# Binding the basic helices and aromatic patch of a maturase domain

The binder covers a surface of a group II intron maturase-specific domain-containing protein from Actinomycetota. Much of this surface is helical, with many arginines surrounding a small group of aliphatic side chains, and beside it lie short strands bearing aromatic residues. The binder, a 73-residue miniprotein, meets it mainly with strands and their connecting loops.

Target sequence: MAEVGLRLHPTKTRIVYCKDANRRLGHEHTAFTFLGYTFRARAARGRNGRLFASFQPAISRQALTALGRQVRHWRLHRRSNVTLADLARTINPIVRGWMAYYGAFYRSALSVLLTRINSYLVRWIRKKYKRLRPMRKASAAWQRAVTGSPGLFAHWRWVPTFR

Starting binder: QLPGIRIEVYKFDVEGGILYDILIFGKTKEDVLEVAEEYKRIFEELGFEATIIDDPEQDDDDEFEIELNVFVQ

Structure prediction before any mutation:
């Protein structure tokens, strides 16, 4: 029985894997619940996600995947040699376009993607400022940035949180 | 034991169902790819469509990231 101790937050989260791979049953360091299944090294058991009759407009899977890939390839978290304002200047024109194009009918899906951008920015904070590497301190710095400059990133008026 | 494996999941309501973006972070390219391939196999065995989006990306030699999409109708 192999067990991986991962714990999952609904929108994002992570658990550093606990070292002892021999941790036996009852210890859930390597398990998480996703799609109604609890995942361990071995297997999760099926429970269908229930589709419900949603006849409202919905964004395509391909469009979301493309936007997510674009966000990932910006590599914001690696740009520790520039300022937060420089990052904003780089992405704001693109993000404003997304807000205008997708915001009328797909705002909830777009908001999830915008939260993902903020998660990269928190990683940037933690990378650039070693004293802020603990998540608690990074979260406080994030809060100060959003409160002090709420218009810095175009999307902060919709999504100011990173989780 | 793989220290430093971290996972973030993002859930999207999309046309035809739900798309889950699973971001896997780890210390080496091999670690994140191995976890992504294992999860892809598991999800495919469960009947879901699962796709690894890109090759692992390196972050200043400290952390690699890979993305796995899982689609649920």
């Amino acid at each position: 029985m192999a067990e991986v101790g991962l714990r999952l937050h609904p929108t994002k989260t992570r658990i550093v894997y606990c070292k002892d791979a021999n941790r036996r049953l009852g210890h859930e360091h390597t398990a998480f619940t996703f799609l109604g299944y609890t995942f361990r090294a071995r297997a999760a058991r099926g429970r269908n996600g229930r589709l419900f009759a949603s006849f409202q407009p919905a964004i395509s899977r391909q469009a979301l995947t493309a936007l997510g890939r674009q966000v990932r390839h910006w590599r914001l978290h690696r740009r520790s040699n520039v300022t937060l304002a420089d990052l904003a200047r780089t992405i704001n024109p693109i993000v404003r376009g997304w807000m205008a194009y997708y915001g009328a009918f797909y705002r909830s899906a777009l908001s999830v993607l915008l939260t993902r951008i903020n998660s990269y920015l928190v990683r940037w904070i933690r990378k650039k400022y070693k004293r802020l590497r603990p998540m608690r301190k990074a979260s406080a710095a994030w809060q100060r940035a959003v409160t002090g400059s709420p218009g810095l990133f175009a999307h902060w008026r919709w999504v100011p949180t990173f989780r | 034991q793989l220290p430093g494996i971290r996972i973030e999941v993002y859930k999207f309501d999309v046309e035809g169902g739900i798309l889950y973006d699973i971001l896997i972070f780890g210390k080496t390219k091999e670690d994140v790819l191995e976890v992504a391939e294992e999860y892809k196999r598991i999800f495919e065995e469960l009947g879901f469509e699962a796709t690894i989006i890109d090759d692992p990306e390196q972050d200043d030699d400290d952390e690699f990231e890979i993305e796995l999409n899982v689609f649920v109708q």

All structures and binding effects described here come from computation, not from experiment. Each variant is made from the best design so far, called the baseline, and compared with it. Edits always refer to binder residues.

## The binder's helix and fourth strand

The first edit, Leu46→Met, replaces a helix residue that packs against the target's Tyr37. Predicted affinity is essentially unchanged, and the edit is not kept. Methionine rests on the target's Phe32 instead, while binder Phe43 loses contact with target Leu35. One hydrophobic contact appears simply to substitute for another.

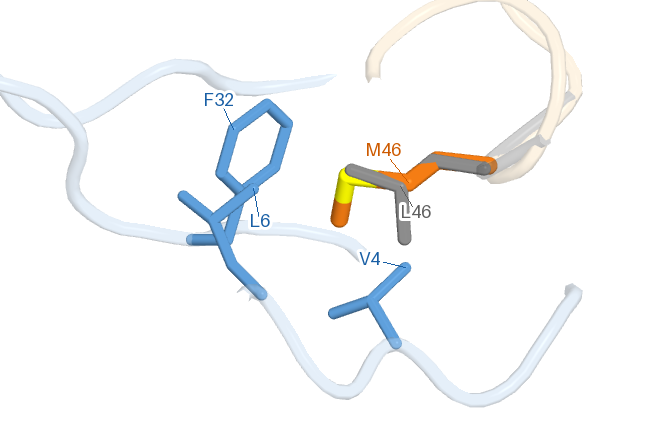
Leu46→Met near target Val4, Leu6 and Phe32, with the old binder laid onto the new pose; the old side chain is gray, the new one orange and target residues blue. In every panel, a dashed line is a polar contact in that particular model; a bond that most other predictions lack is treated as absent in the text.

Asp59→Phe changes a fourth-strand residue that lies against the target's His77 and forms a salt bridge with its Arg123. Computed binding goes up sharply, and this variant becomes the baseline. The pose shifts: Phe59 hydrogen-bonds through its backbone to His77 and packs against target His77, Tyr120 and Arg123, while binder Asp60 pairs with target Arg78. A neutral residue may settle here more easily than a carboxylate, which is costly to strip of water.

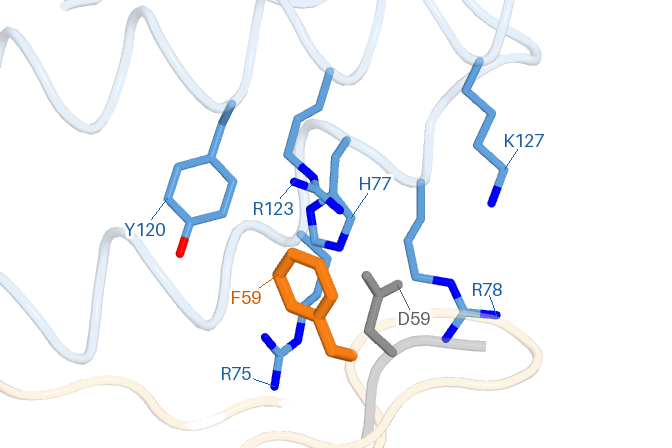
Asp59→Phe, with target His77, Arg78, Tyr120 and Arg123.

## The sheet against the target's helices

Phe12→Tyr + Asn69→His alters two strands at once. Phe12 sits among the target's Leu64, Ala109, Val112 and Leu113, and Asn69 hydrogen-bonds to its Thr65. The pair is predicted to stabilize the complex greatly, and both edits are carried forward. Tyrosine keeps the same hydrophobic partners, and histidine packs on Thr65. In the shifted pose, binder Val9 and Tyr10 reach target Arg163, and binder Leu23 meets target Arg116. Better seating of the sheet may explain the gain, but neither edit can be credited alone.

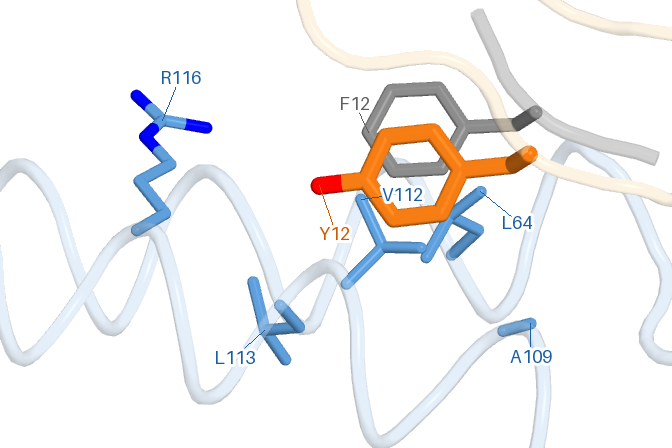
Phe12→Tyr, with target Leu64, Ala109, Val112, Leu113 and Arg116.

Tyr10→Val exchanges a first-strand ring that lies across the target's Val112, Thr115, Arg116 and Arg163 and hydrogen-bonds to its Ser119. Predicted affinity decreases steeply, so tyrosine stays. Valine retains only the Arg163 contact, and the binder moves. Although valine suits a strand, it is probably too short to reach the helix, and it has no hydroxyl to offer Ser119.

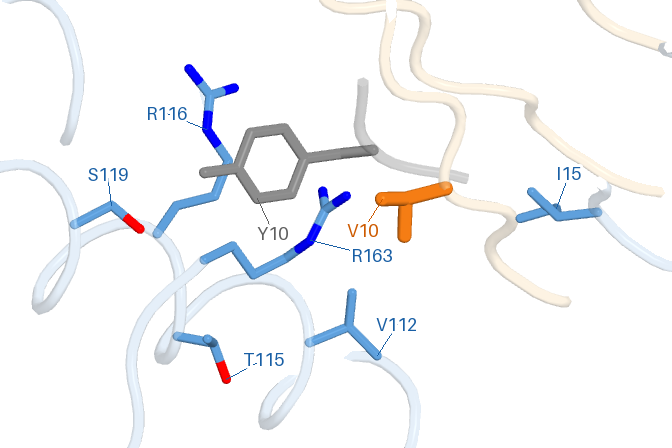
Tyr10→Val, with target Val112, Thr115, Arg116, Ser119 and Arg163.

## The fourth strand, loops and chain ends

In Ile53→Trp + Asp60→Arg, the original loop isoleucine touches the target's Thr65, and the aspartate forms salt bridges with its Arg123 and Lys127. This variant is expected to be a far weaker binder and is discarded. No reliable pose emerges, so its contacts cannot be described. Arginine could be repelled by the basic surface, and tryptophan could be too bulky, but the two effects cannot be separated.

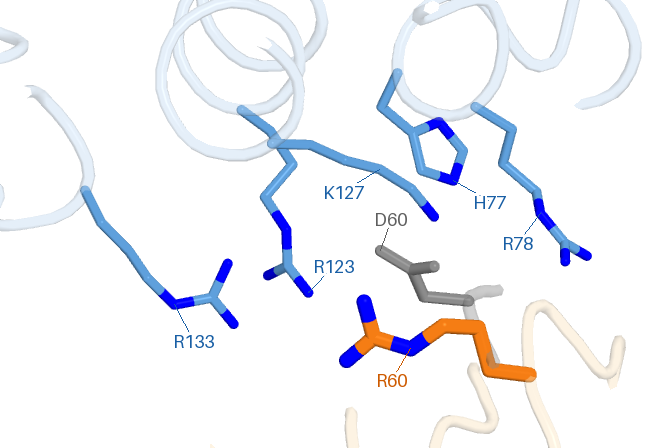
Asp60→Arg, with the variant laid onto the earlier design's pose, beside target Arg78, Arg123 and Lys127.

Gln73→Glu edits the binder's C-terminal residue, which has no stable contact with the target. The change is computed to be favorable and joins the baseline. Glu73 makes a backbone hydrogen bond to the target's Arg45. As the pose adjusts, binder Ile7 meets target Leu35, and binder Val9 and Lys11 meet target Tyr37, although Val9 loses its bond to target Arg163. Extra negative charge plausibly suits this basic surface, even without a new salt bridge.

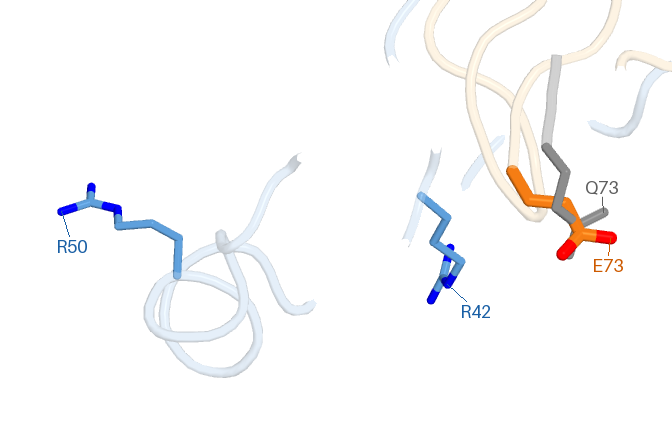
Gln73→Glu, with target Arg42 and Arg50.

Phe59→Asp restores the starting residue where the ring packs on target His77, Tyr120 and Arg123. Computed binding goes down sharply, and Phe59 is retained. Aspartate hydrogen-bonds to target His77 and Arg78 and recovers the Arg123 salt bridge, but it leaves Tyr120 and the pose shifts. The result agrees with the earlier exchange and suggests that a salt bridge does not repay the cost of placing a carboxylate here.

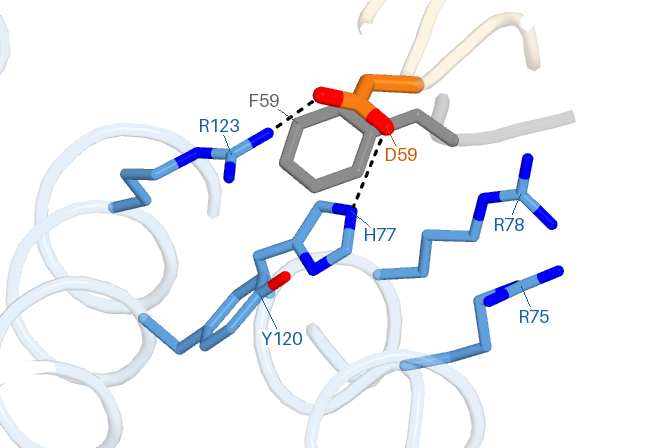
Phe59→Asp, with target His77, Arg78, Tyr120 and Arg123.

Gln1→Asp + His69→Gln combines the N-terminal residue, which only grazes the target's Arg14, with the histidine resting on its Thr65. Predicted affinity decreases, and neither edit is adopted. Asp1 finds no lasting partner, while Gln69 hydrogen-bonds to Thr65 as asparagine once did. The binder shifts, separating its Ile7 from target Leu35 and its Val14 from target Ile59. Ring packing at position 69 may be preferable to an amide's hydrogen bond, though the terminal edit could also be responsible.

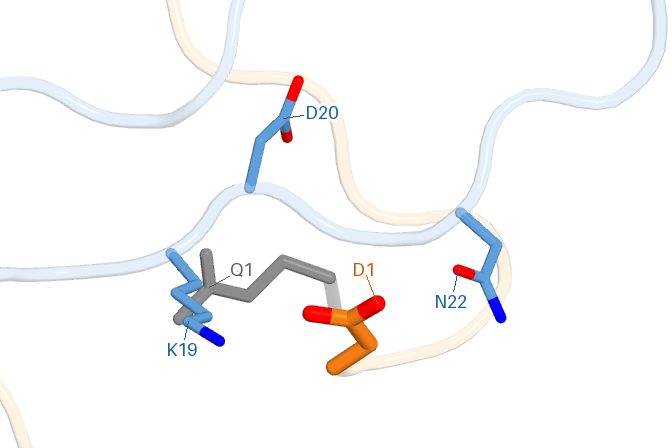
Gln1→Asp, with the old binder laid onto the new pose, near target Lys19, Asp20 and Asn22.

## The fifth strand and the first hairpin

Glu67→Lys reverses the charge of a fifth-strand residue that bridges the target's Arg72 and Arg116. The edit is predicted to destabilize the complex severely and is rejected. Lysine barely reaches Arg72, both salt bridges disappear, and binder Tyr10 loses its hydrogen bond to target Ser119. A positive charge between these arginines most likely turns attraction into repulsion.

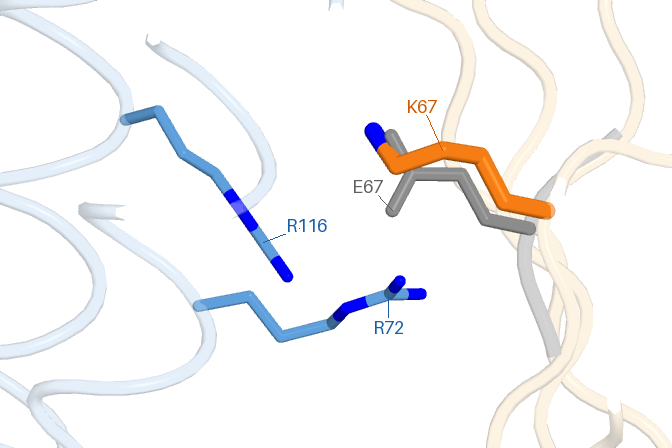
Glu67→Lys, with target Arg72 and Arg116.

On the same strand, Glu65→Gln neutralizes a residue that lies on the target's Arg72 and pairs with its Arg75. Computed binding holds roughly level, leaving the baseline in place. Glutamine only brushes target Arg72, Arg116 and Tyr120. The lost salt bridge seems dispensable, perhaps because binder Glu57 also pairs with Arg75 in the baseline.

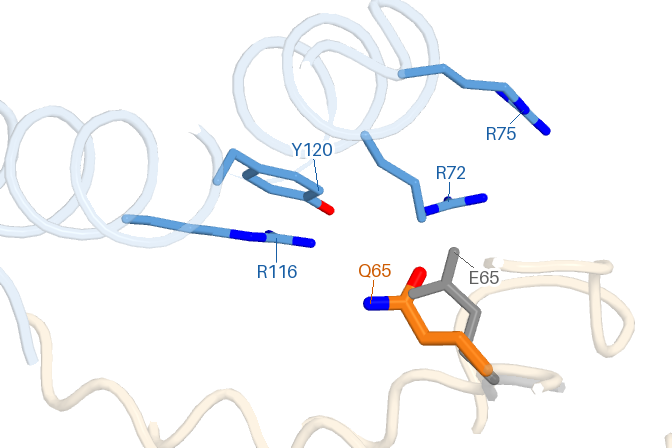
Glu65→Gln, with target Arg72, Arg75, Arg116 and Tyr120.

Arg6→Lys + Glu65→Leu revisits that glutamate and also changes a first-strand arginine close to the like-charged target Arg123. The combination is computed to be about neutral and is not kept. Lysine preserves the proximity of positive charges, while leucine packs on target Arg72 without a salt bridge. Together with the glutamine result, this suggests that position 65 need not be acidic.

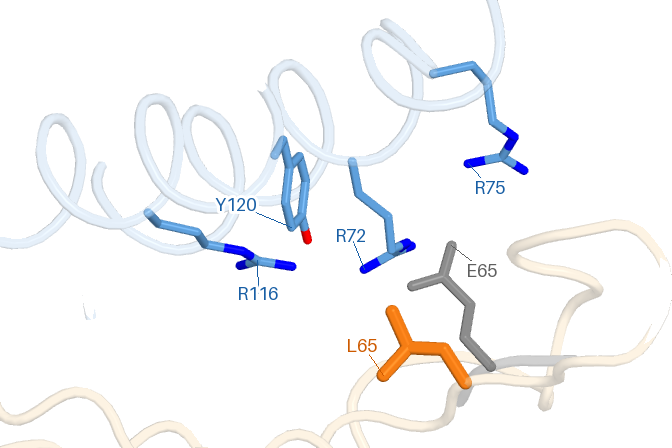
Glu65→Leu, with target Arg72, Arg75, Arg116 and Tyr120.

Val14→Leu + Glu67→Asp lengthens a loop residue packed on the target's Ile59 and Arg61 and shortens the acid between its Arg72 and Arg116. The pair is computed to be strongly unfavorable, so the baseline stands. Aspartate keeps both salt bridges. Leucine touches target Arg61 and Leu64 but leaves Ile59, and the backbone hydrogen bond between binder Glu15 and Ile59 is lost. Disruption of this loop is a plausible cause, although the shorter acid may contribute.

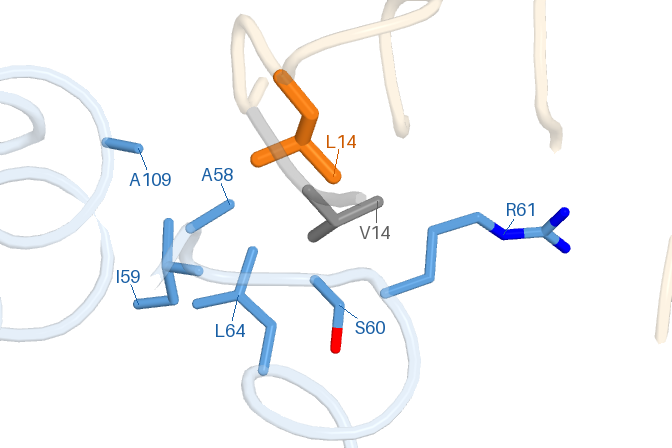
Val14→Leu, with target Ala58, Ile59, Arg61 and Leu64.

## The aromatic patch and the basic flanks

Phe48→Ala removes a loop ring that rests on the target's Phe39. Predicted affinity hardly moves, and the edit is not taken up. Alanine makes no consistent contact, but binder Tyr39 gains one with target Leu35 and binder Val72 with target Ala41. Repacking around the patch may offset the missing ring.

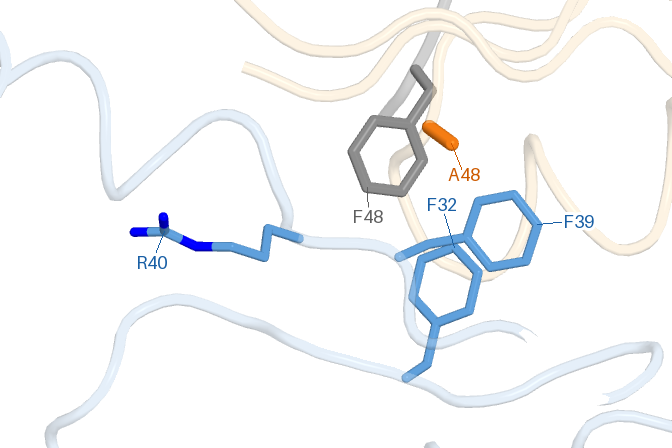
Phe48→Ala, with target Phe32, Phe39 and Arg40.

Asp61→Glu extends a loop acid that forms a salt bridge with the target's Arg78. The variant is expected to bind about as well as the baseline, which is retained. The pose shifts, and glutamate has no steady partner. The original bridge probably adds little, since binder Asp60 also engages Arg78 in the baseline.

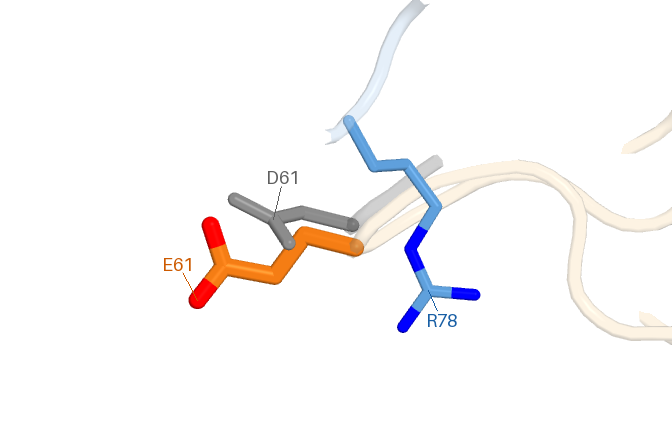
Asp61→Glu, with target Arg78.

Ile7→Phe puts a ring where the first strand touches the target's Leu35. There is no appreciable change in computed binding, and isoleucine stays. Phenylalanine keeps Leu35 and adds target Phe34. The site evidently has room for it, but the contacts do not explain why the extra packing brings no gain.

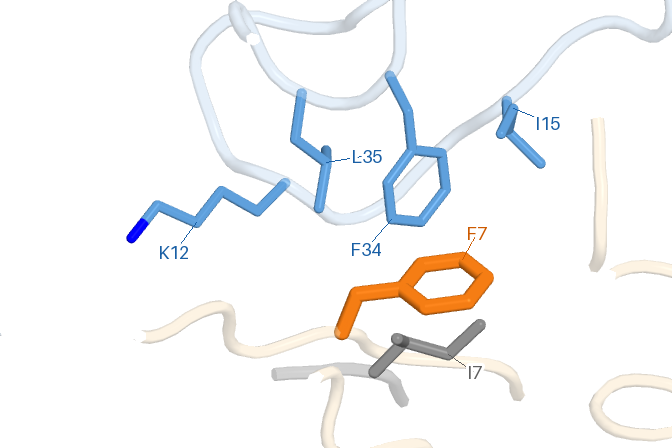
Ile7→Phe, with target Lys12, Ile15, Phe34 and Leu35.

Phe59→Ser + Val70→Leu replaces the ring lying on target His77, Tyr120 and Arg123, along with a fifth-strand valine touching target Phe39. Predicted affinity remains about the same, and the baseline is unchanged. Serine keeps the backbone hydrogen bond to His77 and adds one from its side chain, while leucine stays on Phe39. Binder Val14, Gly17 and Ile18 gain contacts with target Arg42. The earlier benefit at position 59 may therefore owe more to removing aspartate than to adding a ring, although Leu70 or the new contacts could be compensating.

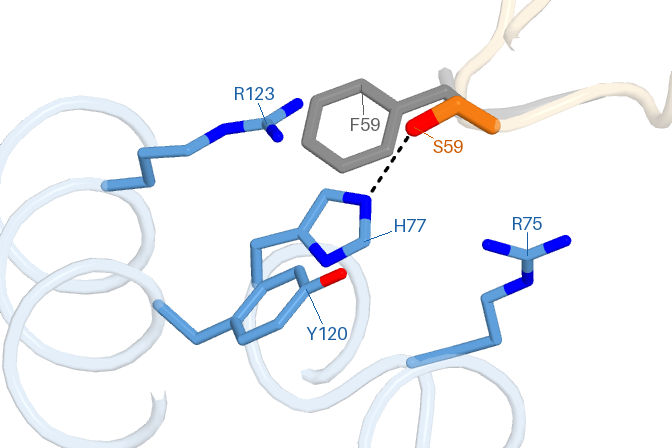
Phe59→Ser, with target Arg75, His77, Tyr120 and Arg123.

Phe71→His alters a fifth-strand ring packed against the target's Arg61. The edit is predicted to leave the complex about as stable, and it is not adopted. Histidine preserves the packing and adds a hydrogen bond to Arg61. That bond may merely replace one the polar ring would make with water.

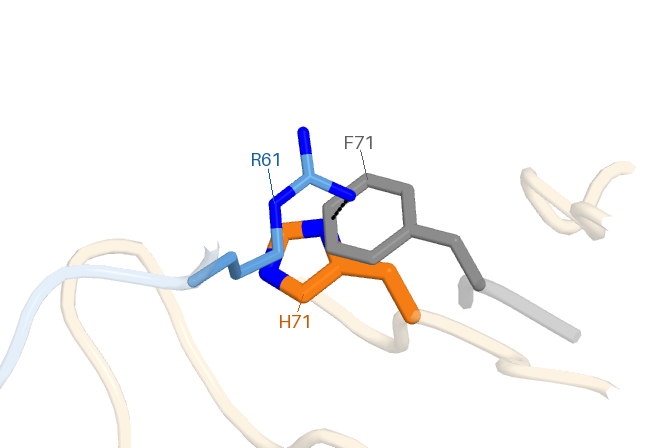
Phe71→His, with target Arg61.

## The interface as a whole

The best design carries Phe12→Tyr + Asp59→Phe + Asn69→His + Gln73→Glu. It has a confidently modelled interface and is expected to be a much stronger binder than the starting design.

Final binder: QLPGIRIEVYKYDVEGGILYDILIFGKTKEDVLEVAEEYKRIFEELGFEATIIDDPEQFDDDEFEIELHVFVE

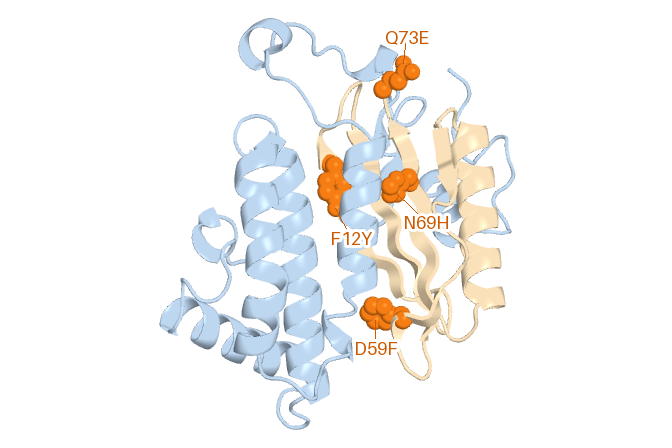
The whole final complex, with the target pale blue, the binder pale orange and side chains that differ from the start shown as orange spheres.

Against the target's helices, the predictions favor tyrosine at binder position 10, spanning target Val112 and Arg116 and bonding to Ser119, and an acid at position 67 between target Arg72 and Arg116. Position 59 does best with a neutral residue whose backbone bonds to target His77; phenylalanine serves, and serine may too. Tyr12 in the target's aliphatic cluster and His69 on its Thr65 are favored as a pair, and glutamate is preferred to glutamine at the C-terminus. It seems prudent to retain binder Val14 and the Glu15 backbone bond to target Ile59, as well as binder Ile53 and Asp60, though the evidence comes from paired edits.

The predictions argue against valine at binder position 10, aspartate at 59 and lysine at 67. They tolerate the changes tried at binder positions 7, 46 and 48, beside the aromatic patch, and at 61, 65 and 71, beside arginines. Overall, they favor an acidic binder with well-placed aromatic packing, but do not reward every available salt bridge or added hydrophobic contact.